The target was the phage protein Gp13 family protein from an unclassified Pseudomonas, possibly a single domain of it.

Target sequence: MRLHKANYLHLYQAALNLAPSDREEMDRVKPGRCPIQVLTASSNDPTAKAVTDERGNVLAVGGTPGTCIWFVHTTHAEALSARDKLRLFWILRDYLKSLTGHLHVHAYTNIVSLANEKHIKLLNALGATWGGYKRAYDDTRFRQFYF

Starting antibody Fv, with the heavy and light chains each numbered sequentially: VH: EVQLQESGPSLVKPSQTLSLTCSVTGDSITDQAWSWIRKFPGNKLEYMGYIENERNKKYHPSLKSRISITRDTSKNQYYLQLNSVTTEDTATYYCARFGLDYWGQGTSVTVSS VL: DIVLTQSPATLSVTPGDSVSLSCRASQSVRNVLHWYQQKSHESPRLLIKYASTLESGIPSRFSGSGSGTDFTLSINSVETEDFGMYFCQQGYTFPFTFGGGTKLEIK

Computed backbone of the complex, before any changes:
Amino acid sequence: MRLHKANYLHLYQAALNLAPSDREEMDRVKPGRCPIQVLTASSNDPTAKAVTDERGNVLAVGGTPGTCIWFVHTTHAEALSARDKLRLFWILRDYLKSLTGHLHVHAYTNIVSLANEKHIKLLNALGATWGGYKRAYDDTRFRQFYF
Amino acid sequence: EVQLQESGPSLVKPSQTLSLTCSVTGDSITDQAWSWIRKFPGNKLEYMGYIENERNKKYHPSLKSRISITRDTSKNQYYLQLNSVTTEDTATYYCARFGLDYWGQGTSVTVSS
Amino acid sequence: DIVLTQSPATLSVTPGDSVSLSCRASQSVRNVLHWYQQKSHESPRLLIKYASTLESGIPSRFSGSGSGTDFTLSINSVETEDFGMYFCQQGYTFPFTFGGGTKLEIK
């Protein structure tokens, strides 16, 4: 299981296998978008990263363009054993430590839907702090988080 | 700027193996996935397959038994091998980055006795 | 495999004419449909990605529309440099496939 630079193929494969909670979140942000187009838009972003397993399956993709941080999982990640899910968490945590260092607090930010319980759990476990609320299209509430 | 260039023989005999090289400059081949496409006489294009690495590659189902795509990271090159060619494999062969945003110039290959 | 059918096969026009090229998929490709131009003795050039997004450096006289199975490439006021072959390509389902092409030629 390795973290490395994401390319167009990783983003394409992540879109084909997007986890249901992330697919739903994508629609909460803006409905009707094609996951392939949304994710492959990051193909030229030098901050884009992928986590792959030993078989080459894409487990997760994400990036930090500017002060934004974003992250999505795949069905391959959901199918991991509890041990391998913990390994994935440690890879993500170690990567976040490498980005934030010991310098400034709140270097990266984004929003998450209050309905996305799995993602909120992950953000808390990774050490996110929380800000204000924001509204979406259909009264769905989002909350700002910081790293 | 990313540039791709195909090289290899222009003439191959039936039943032999077609071997082509794509030389990539302006990008590291380890950072992307890479494709082979061919254009037959009559302007029909066929997507042959792609490689990112030995564990992440796919081939067109009609070619799967006789195609191999490999890479050499030290030379920044990737390769096409097509075994047991026939006259139906006569085409212009292109290498391209997986997203098909950068293409080589193409190399014409004729399969003939 | 998803079959892409382009029509017409050949389109003869005078510079200044506006034209539309059709691409029809045998099954839905959502909006993951791209358009390429290939001039004589050149490699294909990406014009439009995701049905309607203009690639950087492509003139604004090119536009794309459609979703699902029916797609259109439009050229508003054809210029002499626009003559050549045009291909659609679906990137939704592997194996990726191309249309048979439309030749845009001078009348």
């Amino acid at each position: 299981m390795r973290l490395h630079k994401a390319n167009y193929l990783h983003l394409y494969q992540a879109a084909l296998n997007l986890a249901p909670s992330d697919r739903e979140e994508m629609d909460r942000v803006k409905p009707g978008r094609c996951p392939i187009q949304v994710l492959t838009a990051s193909s030229n972003d030098p901050t884009a990263k992928a986590v792959t397993d030993e078989r080459g399956n894409v487990l997760a993709v994400g990036g930090t363009p500017g002060t934004c941080i974003w992250f999505v999982h795949t069905t391959h990640a959901e199918a991991l054993s509890a041990r391998d899910k913990l390994r994935l968490f440690w890879i993500l945590r170690d990567y976040l430590k490498s980005l934030t260092g010991h310098l400034h607090v709140h270097a990266y930010t984004n929003i998450v839907s209050l309905a996305n319980e799995k993602h909120i759990k992950l953000l808390n476990a990774l050490g996110a702090t929380w800000g204000g609320y924001k509204r979406a299209y259909d009264d769905t509430r989002f909350r700002q988080f910081y790293f | 700027e990313v540039q791709l260039q195909e090289s290899g023989p222009s003439l191959v005999k039936p039943s032999q193996t077609l071997s082509l090289t794509c030389s990539v400059t302006g990008d590291s081949i380890t950072d992307q996935a890479w494709s082979w496409i061919r254009k037959f006489p009559g302007n029909k294009l066929e997507y042959m397959g792609y490689i990112e690495n030995e564990r992440n590659k796919k081939y067109h189902p009609s070619l799967k038994s006789r195609i191999s795509i490999t890479r050499d990271t030290s030379k920044n090159q990737y390769y096409l091998q097509l075994n047991s060619v026939t006259t139906e494999d006569t085409a212009t062969y292109y290498c391209a980055r997986f997203g098909l945003d950068y293409w080589g110039q193409g190399t014409s290959v004729t399969v003939s006795s | 495999d998803i079959v892409l059918t382009q029509s017409p096969a050949t389109l003869s026009v005078t510079p200044g004419d506006s034209v539309s090229l059709s691409c029809r998929a045998s099954q839905s490709v959502r909006n993951v449909l791209h358009w390429y131009q290939q001039k004589s003795h050149e490699s294909p050039r990406l014009l439009i990605k995701y049905a309607s997004t203009l690639e950087s450096g492509i003139p604004s006289r090119f536009s794309g529309s459609g979703s699902g199975t029916d797609f259109t490439l439009s050229i508003n006021s054809v210029e002499t440099e626009d003559f050549g072959m045009y291909f659609c390509q679906q990137g939704y389902t592997f194996p990726f496939t191309f249309g048979g092409g439309t030749k845009l030629e001078i009348k």

All structures and binding changes described here were predicted by computer, not measured in the lab.

## Candidate 1: light F94L

With light F94L, binding was predicted to improve. In CDR-L3, the original phenylalanine had only grazed the target's Y12, whereas leucine packed against it. The smaller, branched side chain probably fitted beside that ring more easily. A hydrogen bond from heavy N56 to the target's Q13 was lost, but the candidate still came out ahead and became the working design.

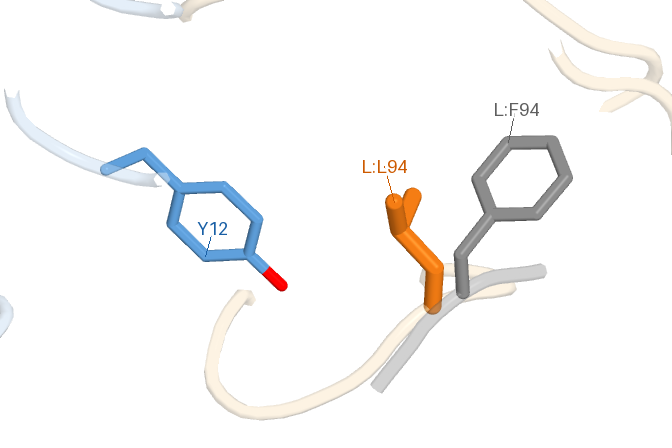
Light F94L beside the target's Y12, with the old side chain in gray, the new one in orange and target residues in blue. Dashes in these pictures mark polar contacts in a single prediction; the discussion ignores those that don't recur across predictions.

## Candidate 2: light F96Y

Carrying light F96Y, the binder appeared in the prediction to bind far less tightly. Light F96, also in CDR-L3, had rested against the target's Y12, and the variant had no reliable bound structure. Tyrosine adds only a hydroxyl at the ring's tip, which may have lacked room or a partner there. The mutation was dropped.

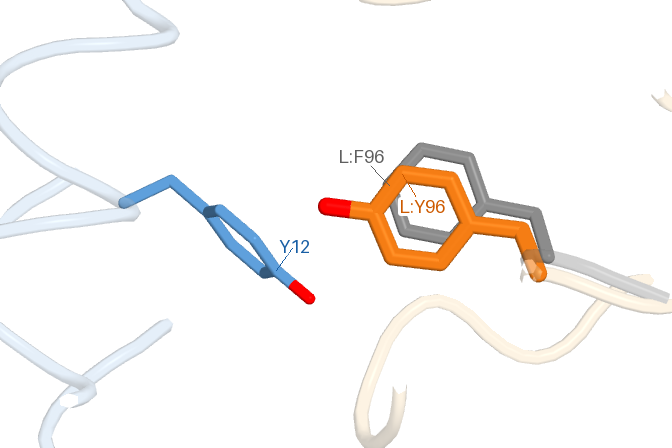
Light F96Y laid onto the earlier design's pose, with the target's Y12.

## Candidate 3: heavy R55P + heavy F98S + light R30W + light L94N

The heavy R55P + heavy F98S + light R30W + light L94N variant lost a great deal of predicted affinity and could not be placed on the target with confidence. Heavy R55 had hydrogen-bonded to the backbone of the target's E54, and light R30 had lain against its C34. Heavy F98 had touched the target's Y8, L9 and Y12, and light L94 its Y12. Putting small polar residues at those last two positions plausibly stripped away hydrophobic contact, but no single mutation could be blamed. None was kept.

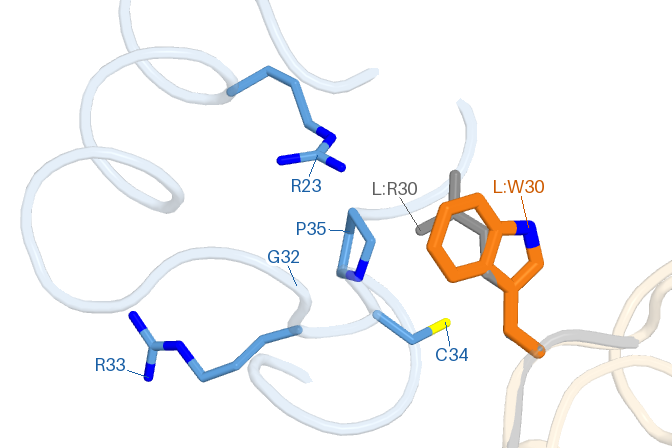
Light R30W laid onto the earlier design's pose, with the target's R23, G32, R33, C34 and P35.

## Candidate 4: heavy G99R

After heavy G99R, the binder was expected to hold the target far more loosely than the working design did. This CDR-H3 glycine had just brushed the target's Y8, and no dependable pose emerged with arginine. A long, charged side chain may have crowded the interface, or the loop may have needed glycine's backbone freedom. The glycine stayed.

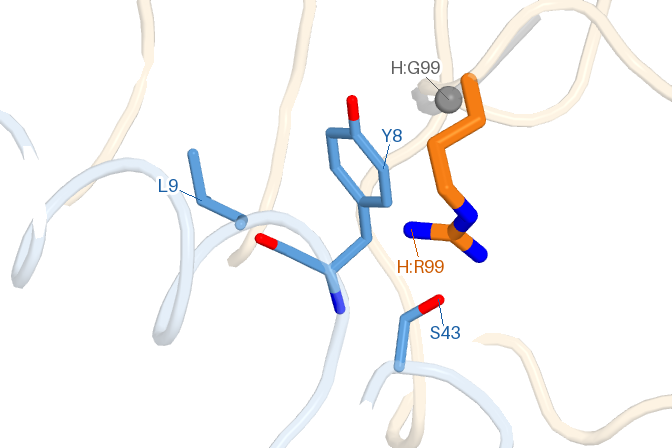
Heavy G99R laid onto the earlier design's pose, with the target's Y8, L9 and S43.

## Candidate 5: heavy Y50D

As for heavy Y50D, computed binding suffered badly, and the binder's position became uncertain. The CDR-H2 tyrosine had packed against the target's L9. Aspartate is much shorter and carries a charge, so it probably could not cover that exposed leucine as a broad ring had. The working design was unchanged.

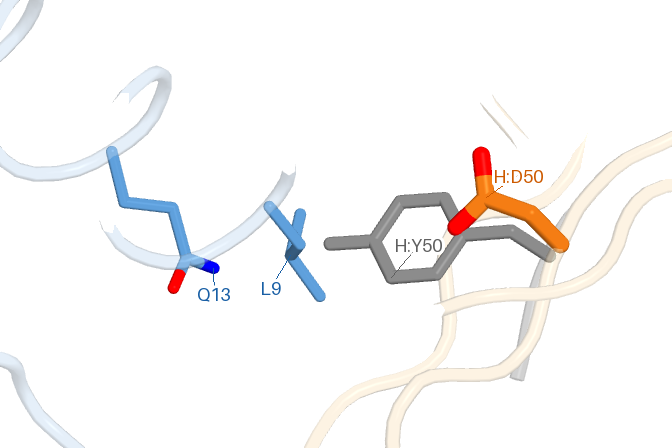
Heavy Y50D laid onto the earlier design's pose, with the target's L9 and Q13.

## Candidate 6: light R30L

With light R30L, the modelled binder bound far less tightly and had no well-defined pose. The CDR-L1 arginine had touched the target's C34 while sitting near the like charge of its R23. Removing that repulsion might have been expected to help, so the contacts did not explain the result. Leucine was not adopted.

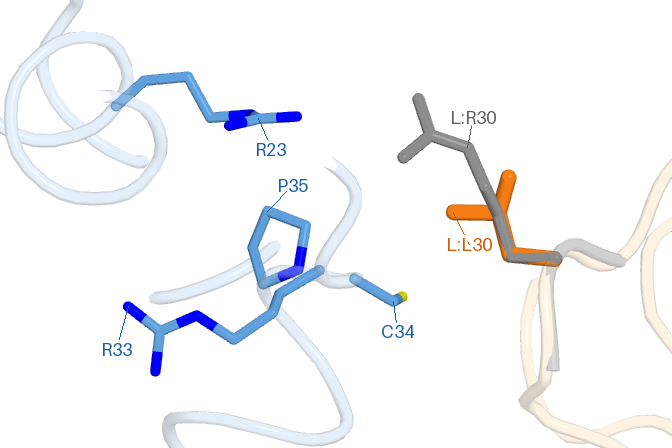
Light R30L laid onto the earlier design's pose, with the target's R23, R33, C34 and P35.

## Candidate 7: heavy F98I

The heavy F98I variant lost much of its predicted affinity. From CDR-H3, the phenylalanine had reached across the target's Y8, L9 and Y12, whereas the isoleucine variant found no convincing placement. Both residues are hydrophobic, so the reach and flat face of the ring probably mattered. Phenylalanine was retained.

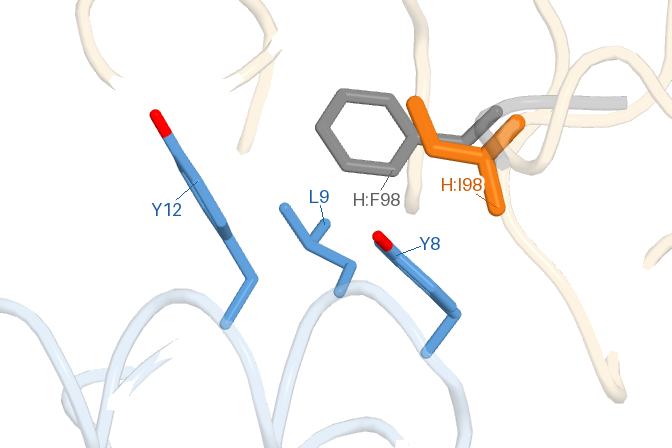
Heavy F98I laid onto the earlier design's pose, with the target's Y8, L9 and Y12.

## Candidate 8: light V32T

After light V32T, the binder's computed hold was far weaker than the working design's, and its pose was unreliable. The CDR-L1 valine had sat against the target's I36. Threonine has nearly the same shape but swaps a methyl for a hydroxyl, which suggested that this spot needed its full nonpolar surface. The mutation was discarded.

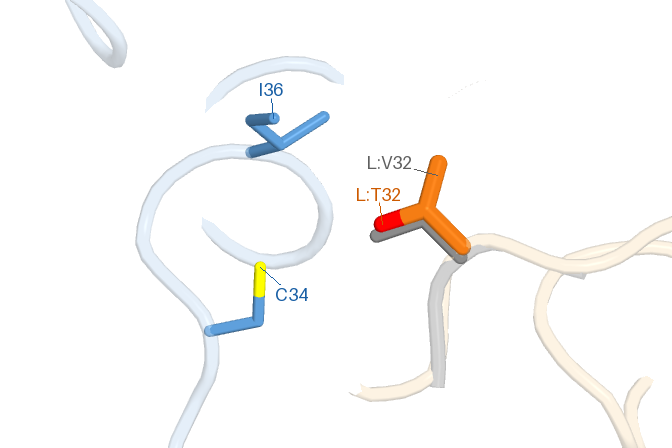
Light V32T laid onto the earlier design's pose, with the target's C34 and I36.

## Candidate 9: light N31G

In the case of light N31G, predicted binding fell sharply, leaving no trustworthy complex. This CDR-L1 asparagine had hydrogen-bonded to the target's Q37. Glycine has no side chain to make that bond and may also have loosened the loop. The working design stood.

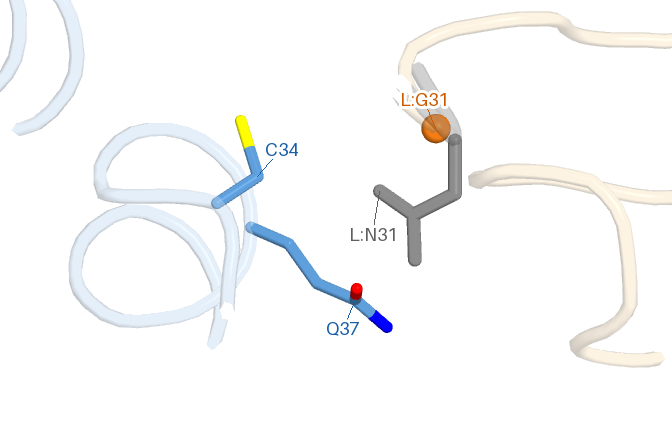
Light N31G laid onto the earlier design's pose, with the target's C34 and Q37.

## Candidate 10: heavy D31S + heavy E52F + light L54S + light L94Y

With heavy D31S + heavy E52F + light L54S + light L94Y, the binder was predicted to bind far less tightly, and its placement was unresolved. Heavy D31 had made a backbone hydrogen bond to the target's N7, while heavy E52 had touched its L9 and hydrogen-bonded to its H10. Light L94 had met the target's Y12, and light L54 had made no consistent contact. The new rings may have been too bulky, but their effects could not be separated from those of the serines. The whole set was dropped.

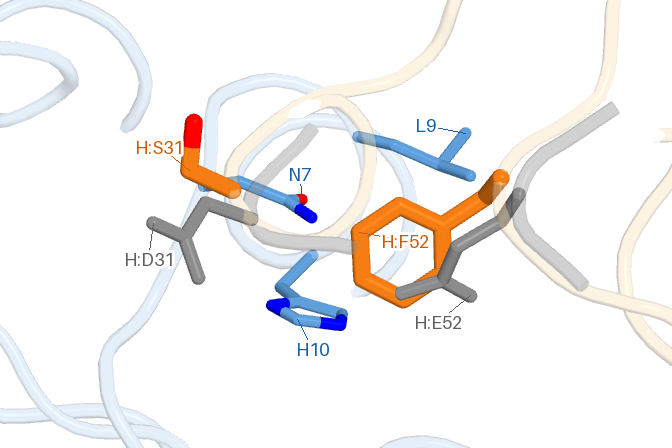
Heavy E52F and heavy D31S laid onto the earlier design's pose, with the target's N7, L9 and H10.

## Candidate 11: light N31Q

The light N31Q variant showed a large loss of computed affinity and no settled pose. Glutamine keeps the amide that asparagine had offered to the target's Q37, but holds it one carbon farther out. Taken with the glycine result, this suggested that the site needed a polar group at just the right distance. Asparagine remained.

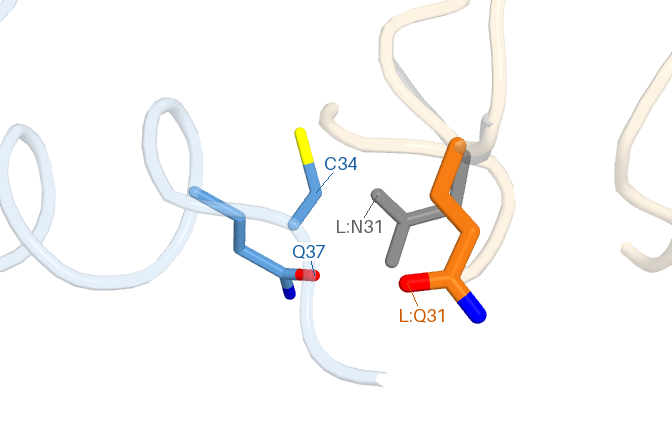
Light N31Q laid onto the earlier design's pose, with the target's C34 and Q37.

## Candidate 12: light V32A + light Y50I + light T93V + light F96L

After light V32A + Y50I + T93V + F96L, the modelled binder held on far more loosely than the working design, with no credible bound arrangement. Light V32 had contacted the target's I36. Light Y50, in CDR-L2, had leaned on the target's Q37 and hydrogen-bonded to its Y8 and T40. Light F96 had packed against the target's Y12, which light T93 only skimmed. Shortening the valine and removing both rings probably left gaps, though each mutation's share was unknown. None was carried forward.

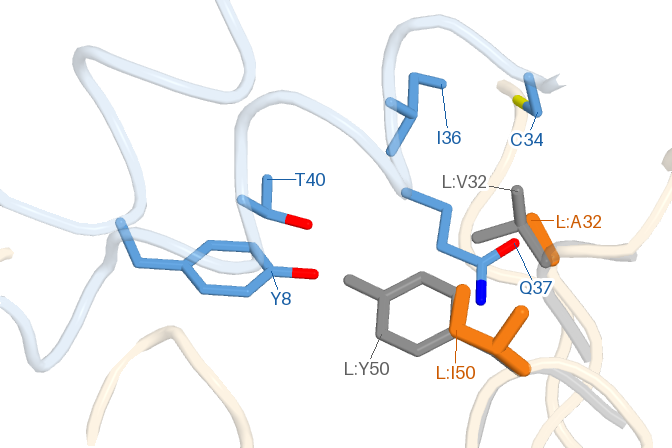
Light Y50I and light V32A laid onto the earlier design's pose, with the target's Y8, C34, I36, Q37 and T40.

## Candidate 13: heavy E52L

For heavy E52L, predicted binding improved. In CDR-H2, leucine kept the glutamate's contact with the target's L9 and gave up its hydrogen bond to the target's H10. A moderately sized nonpolar residue was probably a better neighbor for L9 than a charged one.

The interface also shifted elsewhere. Heavy R97 gained a hydrogen bond to the target's N44, and light Y50 both touched the target's A41 and hydrogen-bonded to its backbone, while heavy F98 lost contact with the target's Y12. The benefit therefore need not have been purely local. This candidate became the working design.

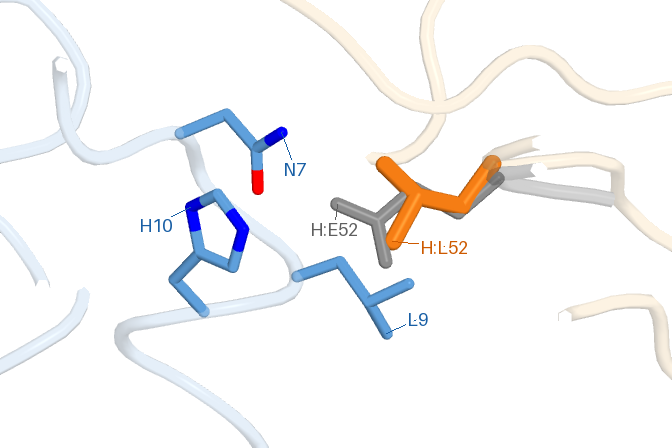
Heavy E52L with the target's N7, L9 and H10.

## Candidate 14: light G91F

With light G91F, the binder was computed to bind far less tightly and could not be positioned reliably. This CDR-L3 glycine had lain at the very edge of contact with the target's Y12 and I36. Such light contact need not mean spare room, and a phenyl ring probably crowded the site or distorted the loop. Glycine was kept.

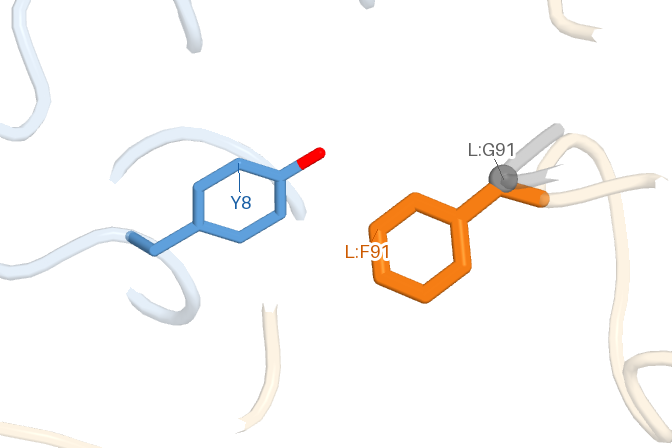
Light G91F with the target's Y8.

## Candidate 15: heavy Y50T

The heavy Y50T variant lost substantial predicted affinity, and no clear pose was found. Like aspartate earlier, threonine replaced the ring that had covered the target's L9. Since threonine is uncharged, the shared problem was more likely the loss of a large packing surface than charge alone. The tyrosine stayed.

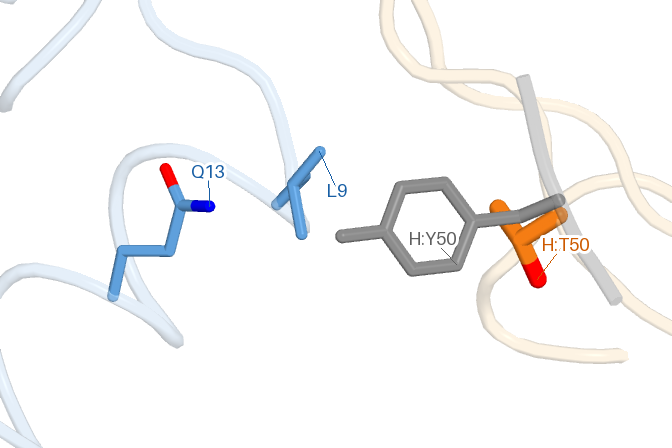
Heavy Y50T laid onto the earlier design's pose, with the target's L9 and Q13.

## Candidate 16: heavy Q32N + light R30S + light Y50F + light F96W

After heavy Q32N + light R30S + light Y50F + light F96W, the binder was predicted to hold the target more tightly than the working design did. Light W96 preserved the packing against the target's Y12 and added a hydrogen bond to it. Tryptophan's ring NH may have been better placed than the tyrosine hydroxyl tried earlier.

Light F50 gave up the tyrosine's hydrogen bonds to the target's T40 and A41 backbone, and lay against its I36 and Q37 instead of Q37 and A41. Light S30 removed the positive charge near the target's R23, lost a hydrogen bond to its G32 backbone and only grazed its C34. Heavy N32, in CDR-H1, remained in marginal contact with the target's N7 and Y8.

Elsewhere, heavy F98 regained the target's Y12, light N31 went from packing against the target's Q37 to hydrogen-bonding with it, and light Y92 lost contact with the target's C34. No mutation could be credited individually, and all four were carried forward.

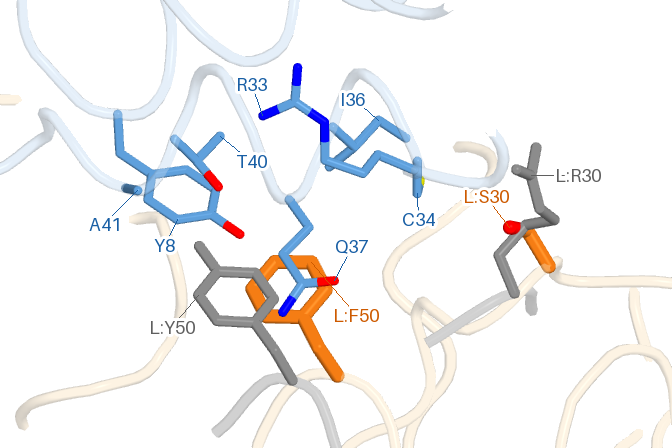
Light Y50F and light R30S with the target's Y8, R33, C34, I36, Q37, T40 and A41.

## The final design

Candidate 16 was the best overall, with a confidently modelled interface and far better predicted binding than the starting antibody. It carried heavy Q32N + E52L and light R30S + Y50F + F94L + F96W.

Final sequence: VH: EVQLQESGPSLVKPSQTLSLTCSVTGDSITDNAWSWIRKFPGNKLEYMGYILNERNKKYHPSLKSRISITRDTSKNQYYLQLNSVTTEDTATYYCARFGLDYWGQGTSVTVSS VL: DIVLTQSPATLSVTPGDSVSLSCRASQSVSNVLHWYQQKSHESPRLLIKFASTLESGIPSRFSGSGSGTDFTLSINSVETEDFGMYFCQQGYTLPWTFGGGTKLEIK

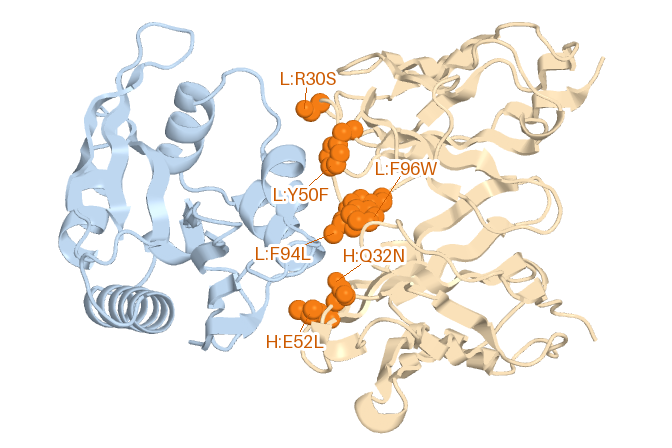
The whole final complex, with the target in pale blue, the binder in pale orange and side chains that differ from the start as orange spheres.

## What the target wanted from a binder

The predictions favored close, largely nonpolar packing around the target's helical residues L9, Y12 and I36. The target's L9 was covered by heavy A33, Y50, L52 and F98, with rings preferred at heavy 50 and 98 and leucine preferred to glutamate at heavy 52. Its Y12 was met by heavy F98, a leucine at light 94 and a tryptophan at light 96, along with a backbone hydrogen bond from light Y92. Its I36 lay against a nonpolar valine at light 32 and the rings of light F50 and Y92.

Polar contacts completed the modelled interface. Light N31 hydrogen-bonded to the target's Q37 and tolerated neither glycine nor glutamine. Heavy R97 hydrogen-bonded to the target's N44, and heavy D31 formed a salt bridge with its K5 and a backbone hydrogen bond to its N7.

The predictions argued against shrinking the rings at heavy 50 and 98, putting bulky residues in place of the glycines at heavy 99 and light 91, or making light 32 polar. They also disfavored tyrosine at light 96 and leucine at light 30, although tryptophan and serine at those positions were part of the best combination. Throughout, they favored an exact fit of length and shape over a merely similar kind of side chain.